Client: The target is an archaeal hypoxanthine/guanine phosphoribosyltransferase.

Target sequence: MSKLLEESLKTCPIVKRGEYHYFIHPISDGVPLVEPELLRDVSTRVIKMIDTDVDKIVTAEAMGIPIVTAVSIATDIPYVIMRKREYLLEGEIPVHQETGYSKGELYLNGINKGDKVIILDDVISTGGTLVAIINALKRAGADIKDVLCIIDRGNGQNIVEEKTGYKVKTIVKIEVVDGKVNILE

Starting minibinder: DKEVEEMKKEVAKGTAESLKKIIDFVERKEKENGLKGLAKVLEKLAEEADKSGSSDEITQFVTNAKNAKSKKGKERFERIKKVYKAYAEANQ

Predicted structure:
Amino acid sequence: MSKLLEESLKTCPIVKRGEYHYFIHPISDGVPLVEPELLRDVSTRVIKMIDTDVDKIVTAEAMGIPIVTAVSIATDIPYVIMRKREYLLEGEIPVHQETGYSKGELYLNGINKGDKVIILDDVISTGGTLVAIINALKRAGADIKDVLCIIDRGNGQNIVEEKTGYKVKTIVKIEVVDGKVNILE
Amino acid sequence: DKEVEEMKKEVAKGTAESLKKIIDFVERKEKENGLKGLAKVLEKLAEEADKSGSSDEITQFVTNAKNAKSKKGKERFERIKKVYKAYAEANQ
Repeated sequence: MSKLLEESLKTCPIVKRGEYHYFIHPISDGVPLVEPELLRDVSTRVIKMIDTDVDKIVTAEAMGIPIVTAVSIATDIPYVIMRKREYLLEGEIPVHQETGYSKGELYLNGINKGDKVIILDDVISTGGTLVAIINALKRAGADIKDVLCIIDRGNGQNIVEEKTGYKVKTIVKIEVVDGKVNILE
Repeated sequence: DKEVEEMKKEVAKGTAESLKKIIDFVERKEKENGLKGLAKVLEKLAEEADKSGSSDEITQFVTNAKNAKSKKGKERFERIKKVYKAYAEANQ
């Protein structure tokens, strides 16, 4: 099995912004270049880890889109994209449905009650957005079969499981130490 | 079965020619027994793909075939099979 994801992570740039270090990578950022072989490596690993006998894949813009597109083409499973824009369609669900709306709200369309879905996204860090996504899909009446993020860079898996009961699968767990990405597995 | 062992060797080779042989094998067995009847064989081929680090195309094909359980899943597999055939033919 190819290790292109891990190899590319070990060599990607790190940017310091105040006290925070964040990596810049084609999977998480689309920068500098998204190679087809990298998308093939990632999509093959996703397909091995999820239940592909489902109705739809769900992701969020922006960087979930290349990943779900590659998986969709490889499996013939359609997908929906949660958008930052409201379309005001019947059945549209605000993902962060709390009394205090905040910048970066996502809107879910295209999910019917009883749909079997997979949530597929690029990175999990704190897990807060993923908790909101899971809850929005439950409000839509979806049957969530798997939750997968490509890169884990935090403790979000535990938070999501605690708050929702869903285990988050990941392909690679990383940390940023001394200006470099370390693969923790 | 000696035929299954031959296909495991093809999975390990990981070439476009191997992909074609694997597709032909699966199609023939599908006509004889259906995808359900192939379940154990497909599990063995998927295990070999993981163990040997086979090509992405072979791994994806075998995994999709293995996971095609529902009527909808089987219909999807039929559509993607055409894509893998075209890939195998183009890369010989």

Consultant: Every structure and outcome here reflects a computer's prediction of the interface, and none is a laboratory measurement.

Client: The first step changes binder Arg76 to Val. Would that bind better or worse than the starting design?

Consultant: Far worse, by prediction. From the binder's fifth helix, Arg76 hydrogen bonds to the backbone of target Val54, Asp55 and Asp76 and rests against Asp76 and Ile77. With valine, the model finds no reliable way to place the binder. A short, nonpolar side chain cannot reach out and donate those hydrogen bonds, so the arginine probably anchors the interface. It stays.

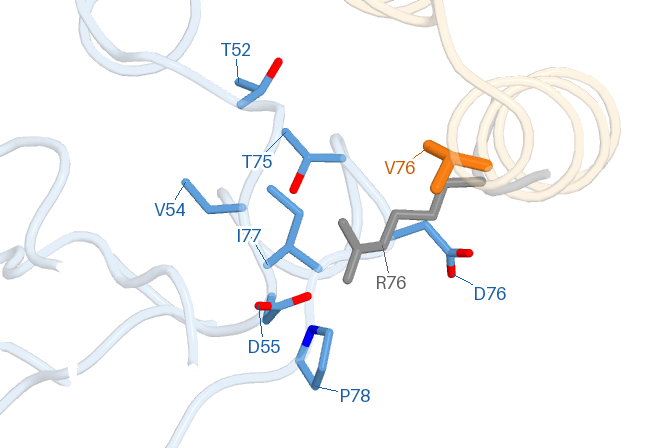
Binder Arg76 to Val near target Val54, Asp55, Asp76 and Ile77, with the old side chain gray, the new one orange and target residues blue. Only one of the repeated predictions is pictured each time, with dashes for its possible hydrogen bonds; a bond that most other predictions lack is treated as absent in the text.

Client: How does changing binder Gly53 to Asn alter the interaction?

Consultant: It is predicted to strengthen it. This loop glycine only grazes target Met1, and the asparagine only grazes Ser2, so the contacts don't explain the gain. Replacing a flexible glycine might steady the loop. Asn53 becomes part of the best design so far.

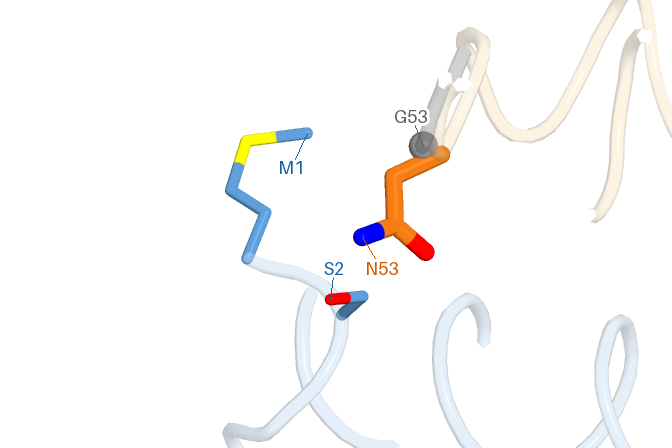
Binder Gly53 to Asn beside target Met1 and Ser2.

Client: Would a binder with Asp50 to Glu, Ala68 to Glu and Lys69 to Glu outcompete the best design so far?

Consultant: No, it would be expected to lose. Glu50 keeps the salt bridge with target Lys48. In the binder's loop, however, Glu68 puts a negative charge near target Asp53, which alanine only brushed, and Glu69 loses the backbone hydrogen bond that lysine made to that aspartate.

Binder Ser70 loses its backbone bond there too. Hydrogen bonds from binder Asp56 to target Thr44 and binder Asn67 to target Thr52 also go, while binder Gln60 gains one to target Ser43. Charge repulsion is a plausible cause, but the changes come together and none can be blamed alone. All are dropped.

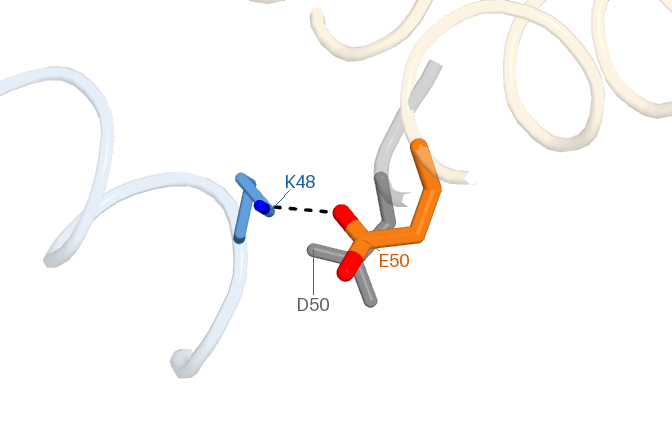
Binder Asp50 to Glu next to target Lys48.

Client: Gain, loss or no change from binder Asn64 to Ile?

Consultant: A large predicted gain. On the fourth helix, Asn64 hydrogen bonds to the backbone of target Ala74. Isoleucine gives that up and settles against target Thr75, while binder Arg79 stops leaning on target Asp76. A polar group must shed water to form an interface bond, so its net benefit can be small. Covering this spot with a branched hydrocarbon probably pays better. Ile64 is carried forward.

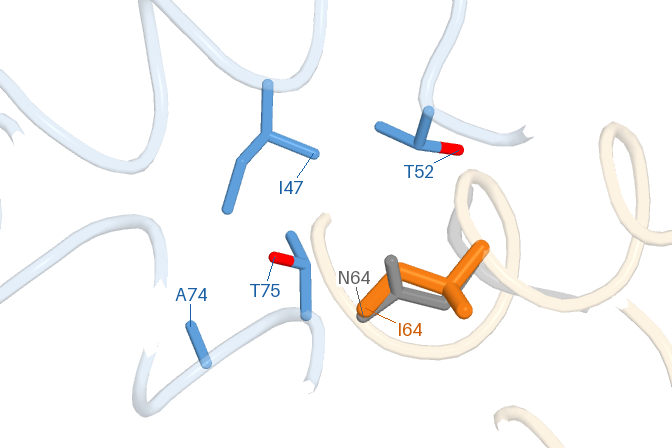
Binder Asn64 to Ile among target Ile47, Thr52, Ala74 and Thr75.

Client: With binder Gln60 to Glu, is binding better or worse than in the best design so far?

Consultant: The prediction is worse. Like glutamine, glutamate hydrogen bonds to target Thr44 and lies against Thr44 and Ile47, and it adds a salt bridge with Arg40. But binder Asp56 loses its hydrogen bond to target Thr44, and binder Tyr84 loses one to the backbone of target Ala74. A charge may be costly so near the nonpolar Ile47 and the binder's own Asp56, even with a new partner. Gln60 stays.

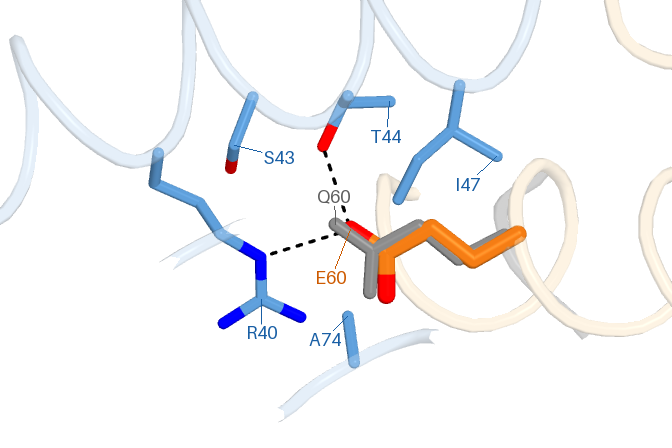
Binder Gln60 to Glu near target Arg40, Thr44 and Ile47.

Client: What does binder Arg79 to Asn do to the interaction?

Consultant: It leaves the modelled interaction about the same. This fifth-helix arginine forms a salt bridge with target Asp76, whereas asparagine hydrogen bonds to that residue and sits against it. The bridge from binder Lys72 to target Asp55 also disappears. A neutral polar contact seems to serve about as well as a charged one here. With nothing gained, Arg79 remains.

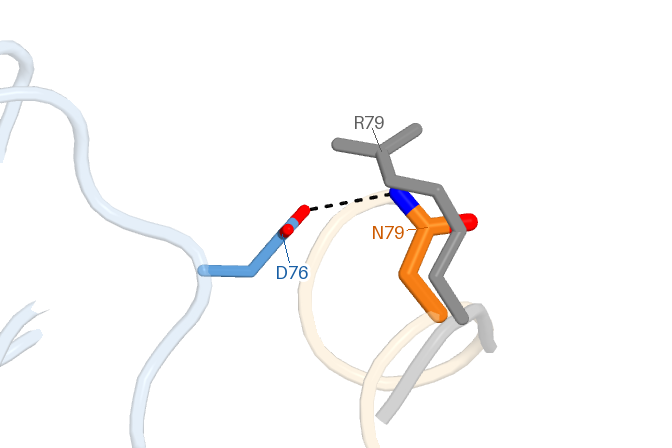
Binder Arg79 to Asn beside target Asp76.

Client: Would changing binder Asp56 to Trp let it outcompete the best design so far?

Consultant: No, it is predicted to lose by a wide margin. Asp56, on the fourth helix, touches target Arg40 and Thr44 and hydrogen bonds to Thr44. Tryptophan contacts Arg40 and Ala74 and hydrogen bonds to Ser43 and Thr44, which sounds promising. Yet binder Thr59 comes away from target Lys48, and binder Gln60 no longer rests on Thr44. The bulky ring may keep the helix from seating properly. Asp56 is kept.

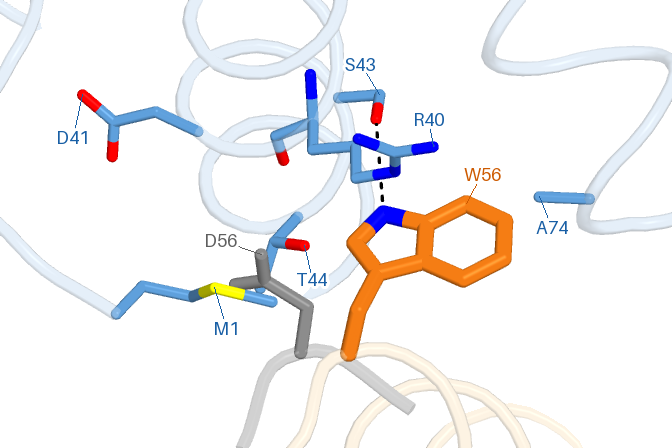
Binder Asp56 to Trp near target Arg40, Ser43, Thr44 and Ala74.

Client: Is binder Asn53 to Asp a gain, a loss or no change?

Consultant: No real change is predicted. In the best design so far, Asn53 lies against target Met1 and hydrogen bonds to its backbone, and aspartate does the same. The two are similar in shape, and the added charge appears to matter little in this loop. Asn53 stays.

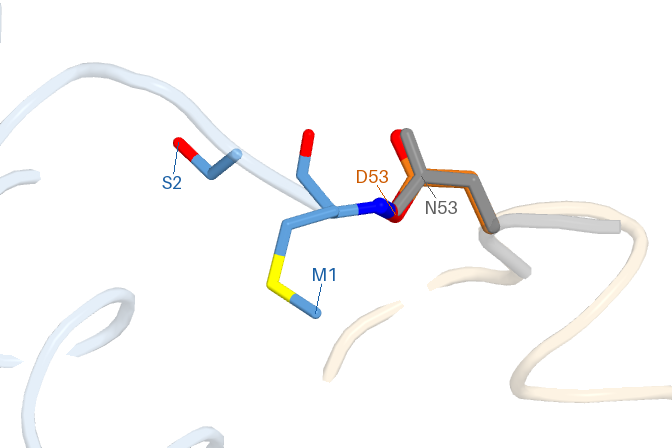
Binder Asn53 to Asp beside target Met1 and Ser2.

Client: Take binder Thr63 to Asn, Ile80 to Val and Val83 to Arg together. Better or worse?

Consultant: Better, according to the prediction. On the fourth helix, Thr63 touches target Ile47, while Asn63 touches Lys48. On the fifth, Ile80 contacts target Thr75 and Asp76, and the smaller valine keeps only Thr75. Val83 has no lasting contact, but arginine reaches the backbone of target Ile73 with a hydrogen bond and forms a salt bridge with Asp76.

Hydrogen bonds from binder Asn67 to target Thr52 and binder Tyr84 to target Ala74 are lost. The long, positive arginine looks well suited to this site, but no variant isolates it, so the credit belongs to the set. All three changes are carried forward.

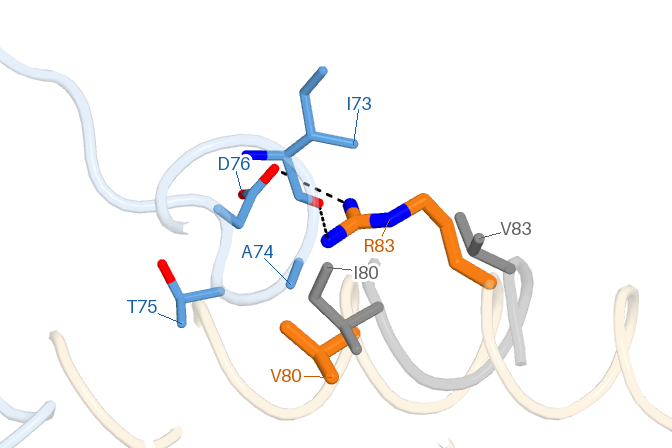
Binder Ile80 to Val and Val83 to Arg near target Ile73, Ala74, Thr75 and Asp76.

Client: How does binder Asp56 to Asn affect the interaction?

Consultant: The computed interaction is essentially unaltered. Both side chains touch target Thr44 and hydrogen bond to it, and asparagine also rests against Arg40. Set beside the tryptophan result, this suggests that compact size matters more here than negative charge. Asp56 remains.

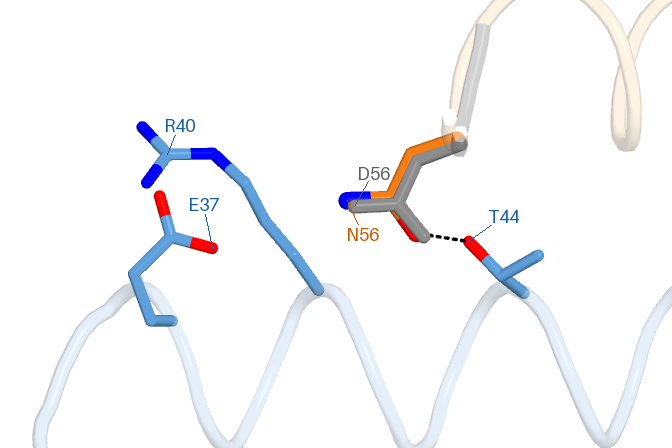
Binder Asp56 to Asn near target Glu37, Arg40 and Thr44.

Client: Would binder Lys44 to Glu outcompete the best design so far?

Consultant: Probably not, as they are predicted to be evenly matched. Neither side chain keeps up a target contact from this third-helix position, which may be why reversing the charge does so little. Binder Asn67 loses a hydrogen bond to the backbone of target Ile50 without evident cost. Lys44 stays.

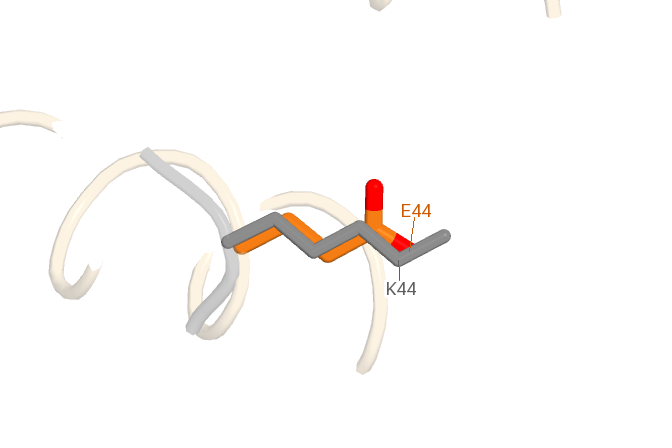
Binder Lys44 to Glu, with no target residue close enough to show.

Client: Gain, loss or no change from binder Ala39 to Gly?

Consultant: No appreciable change in predicted binding. This position is also on the third helix and makes no persistent target contact either way, although binder Ile64 picks up a contact with target Ile47. Glycine generally makes helices less stable, but no penalty shows here. Ala39 is retained.

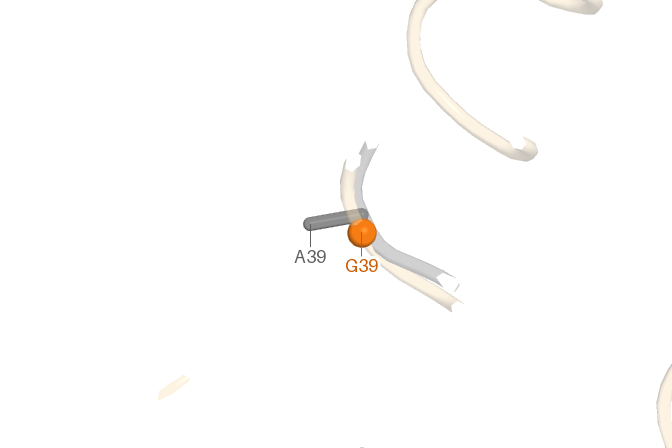
Binder Ala39 to Gly, with no target residue in range.

Client: Would binder Lys36 to Gly bind better or worse?

Consultant: Neither, as the prediction is about the same. Lys36 sits in a loop and does not engage the target, nor does glycine, so removing the side chain presumably takes nothing from the interface. The design keeps Lys36.

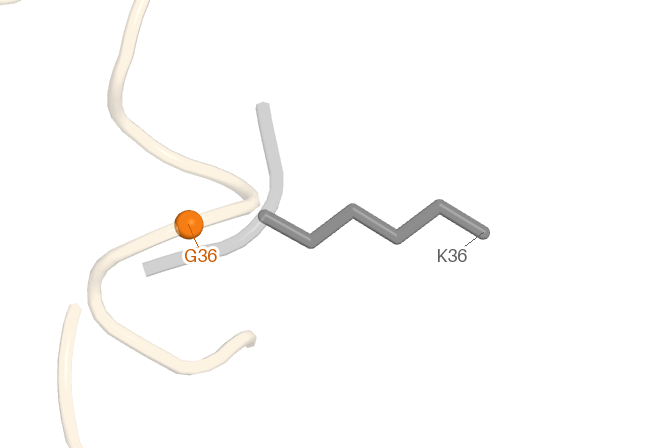
Binder Lys36 to Gly, with no target residue nearby.

Client: How do binder Asp56 to Asn, Lys69 to Arg and Glu75 to Lys together alter the interaction?

Consultant: They leave it much as it was in the model. Asn56 again keeps the hydrogen bond to target Thr44 and touches Arg40. Arg69 preserves the lysine's backbone hydrogen bond to target Asp53, rests against that residue and adds a salt bridge with Asp51. Binder position 75, on the fifth helix, has no stable target contact with either charge. The added bridge may be too exposed to water to count for much. None of these is adopted.

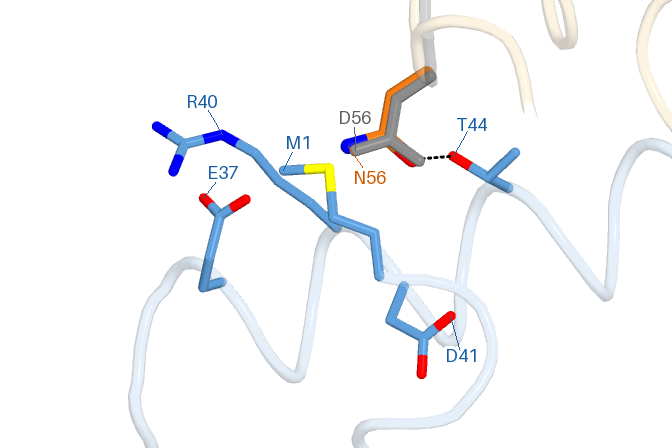
Binder Asp56 to Asn near target Glu37, Arg40, Asp41 and Thr44.

Client: Would a binder with Glu32 to Ala, Val41 to Ala and Lys69 to Arg outcompete the best design so far?

Consultant: Probably not, since the predictions put them level. Positions 32 and 41, on the second and third helices, have no sustained target contact before or after. Arg69 keeps the backbone hydrogen bond to target Asp53, but its bridge with Asp51 is absent this time, suggesting that it forms unreliably. These changes are left out.

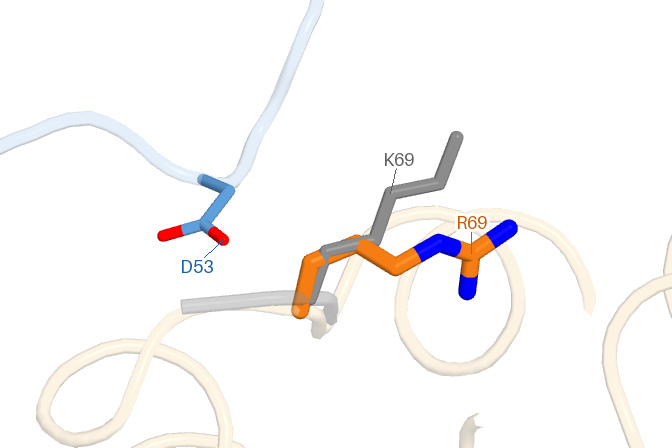
Binder Lys69 to Arg beside target Asp53.

Client: Which design is best overall?

Consultant: The one carrying Gly53 to Asn, Thr63 to Asn, Asn64 to Ile, Ile80 to Val and Val83 to Arg. It is predicted to bind far better than the start, with a confidently modelled interface.

Its sequence: DKEVEEMKKEVAKGTAESLKKIIDFVERKEKENGLKGLAKVLEKLAEEADKSNSSDEITQFVNIAKNAKSKKGKERFERVKKRYKAYAEANQ

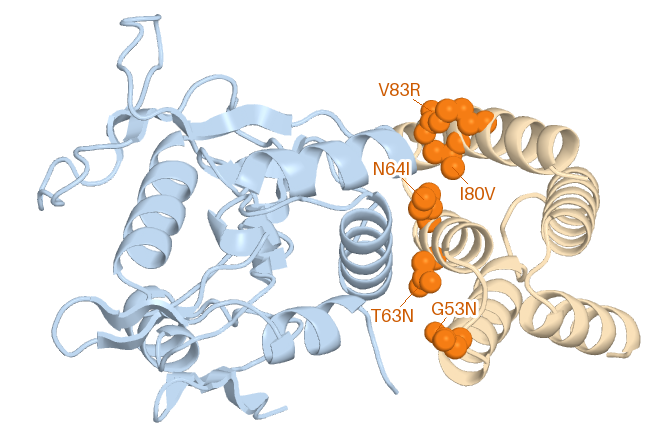
The final complex, with the target pale blue, the binder pale orange and side chains that differ from the start shown as orange spheres.

Client: What does this target want from a binder?

Consultant: The predictions favor an interface carried mainly by the binder's fourth and fifth helices. They favor arginine at binder position 76, bonding to the backbone of target Val54 and Asp76, and a branched nonpolar side chain at 64, against target Thr75. Around target Thr44, they prefer a compact polar residue at binder 56 and neutral glutamine at 60.

Binder Asn63, Val80 and Arg83 are favored as a group, meeting target Lys48, Thr75 and Asp76 respectively. Asparagine or aspartate suits binder 53, and arginine or asparagine suits 79. The best design also pairs binder Asp50 with target Lys48 and holds target Asp53 through binder Lys69 and Ser70.

The predictions argue against a short nonpolar residue at binder 76, a bulky ring at 56, negative charge at 60 and, less certainly, acidic residues at 68 and 69. Changes away from the interface make little predicted difference, and a new salt bridge is no guarantee of a gain, especially when neighboring contacts are lost.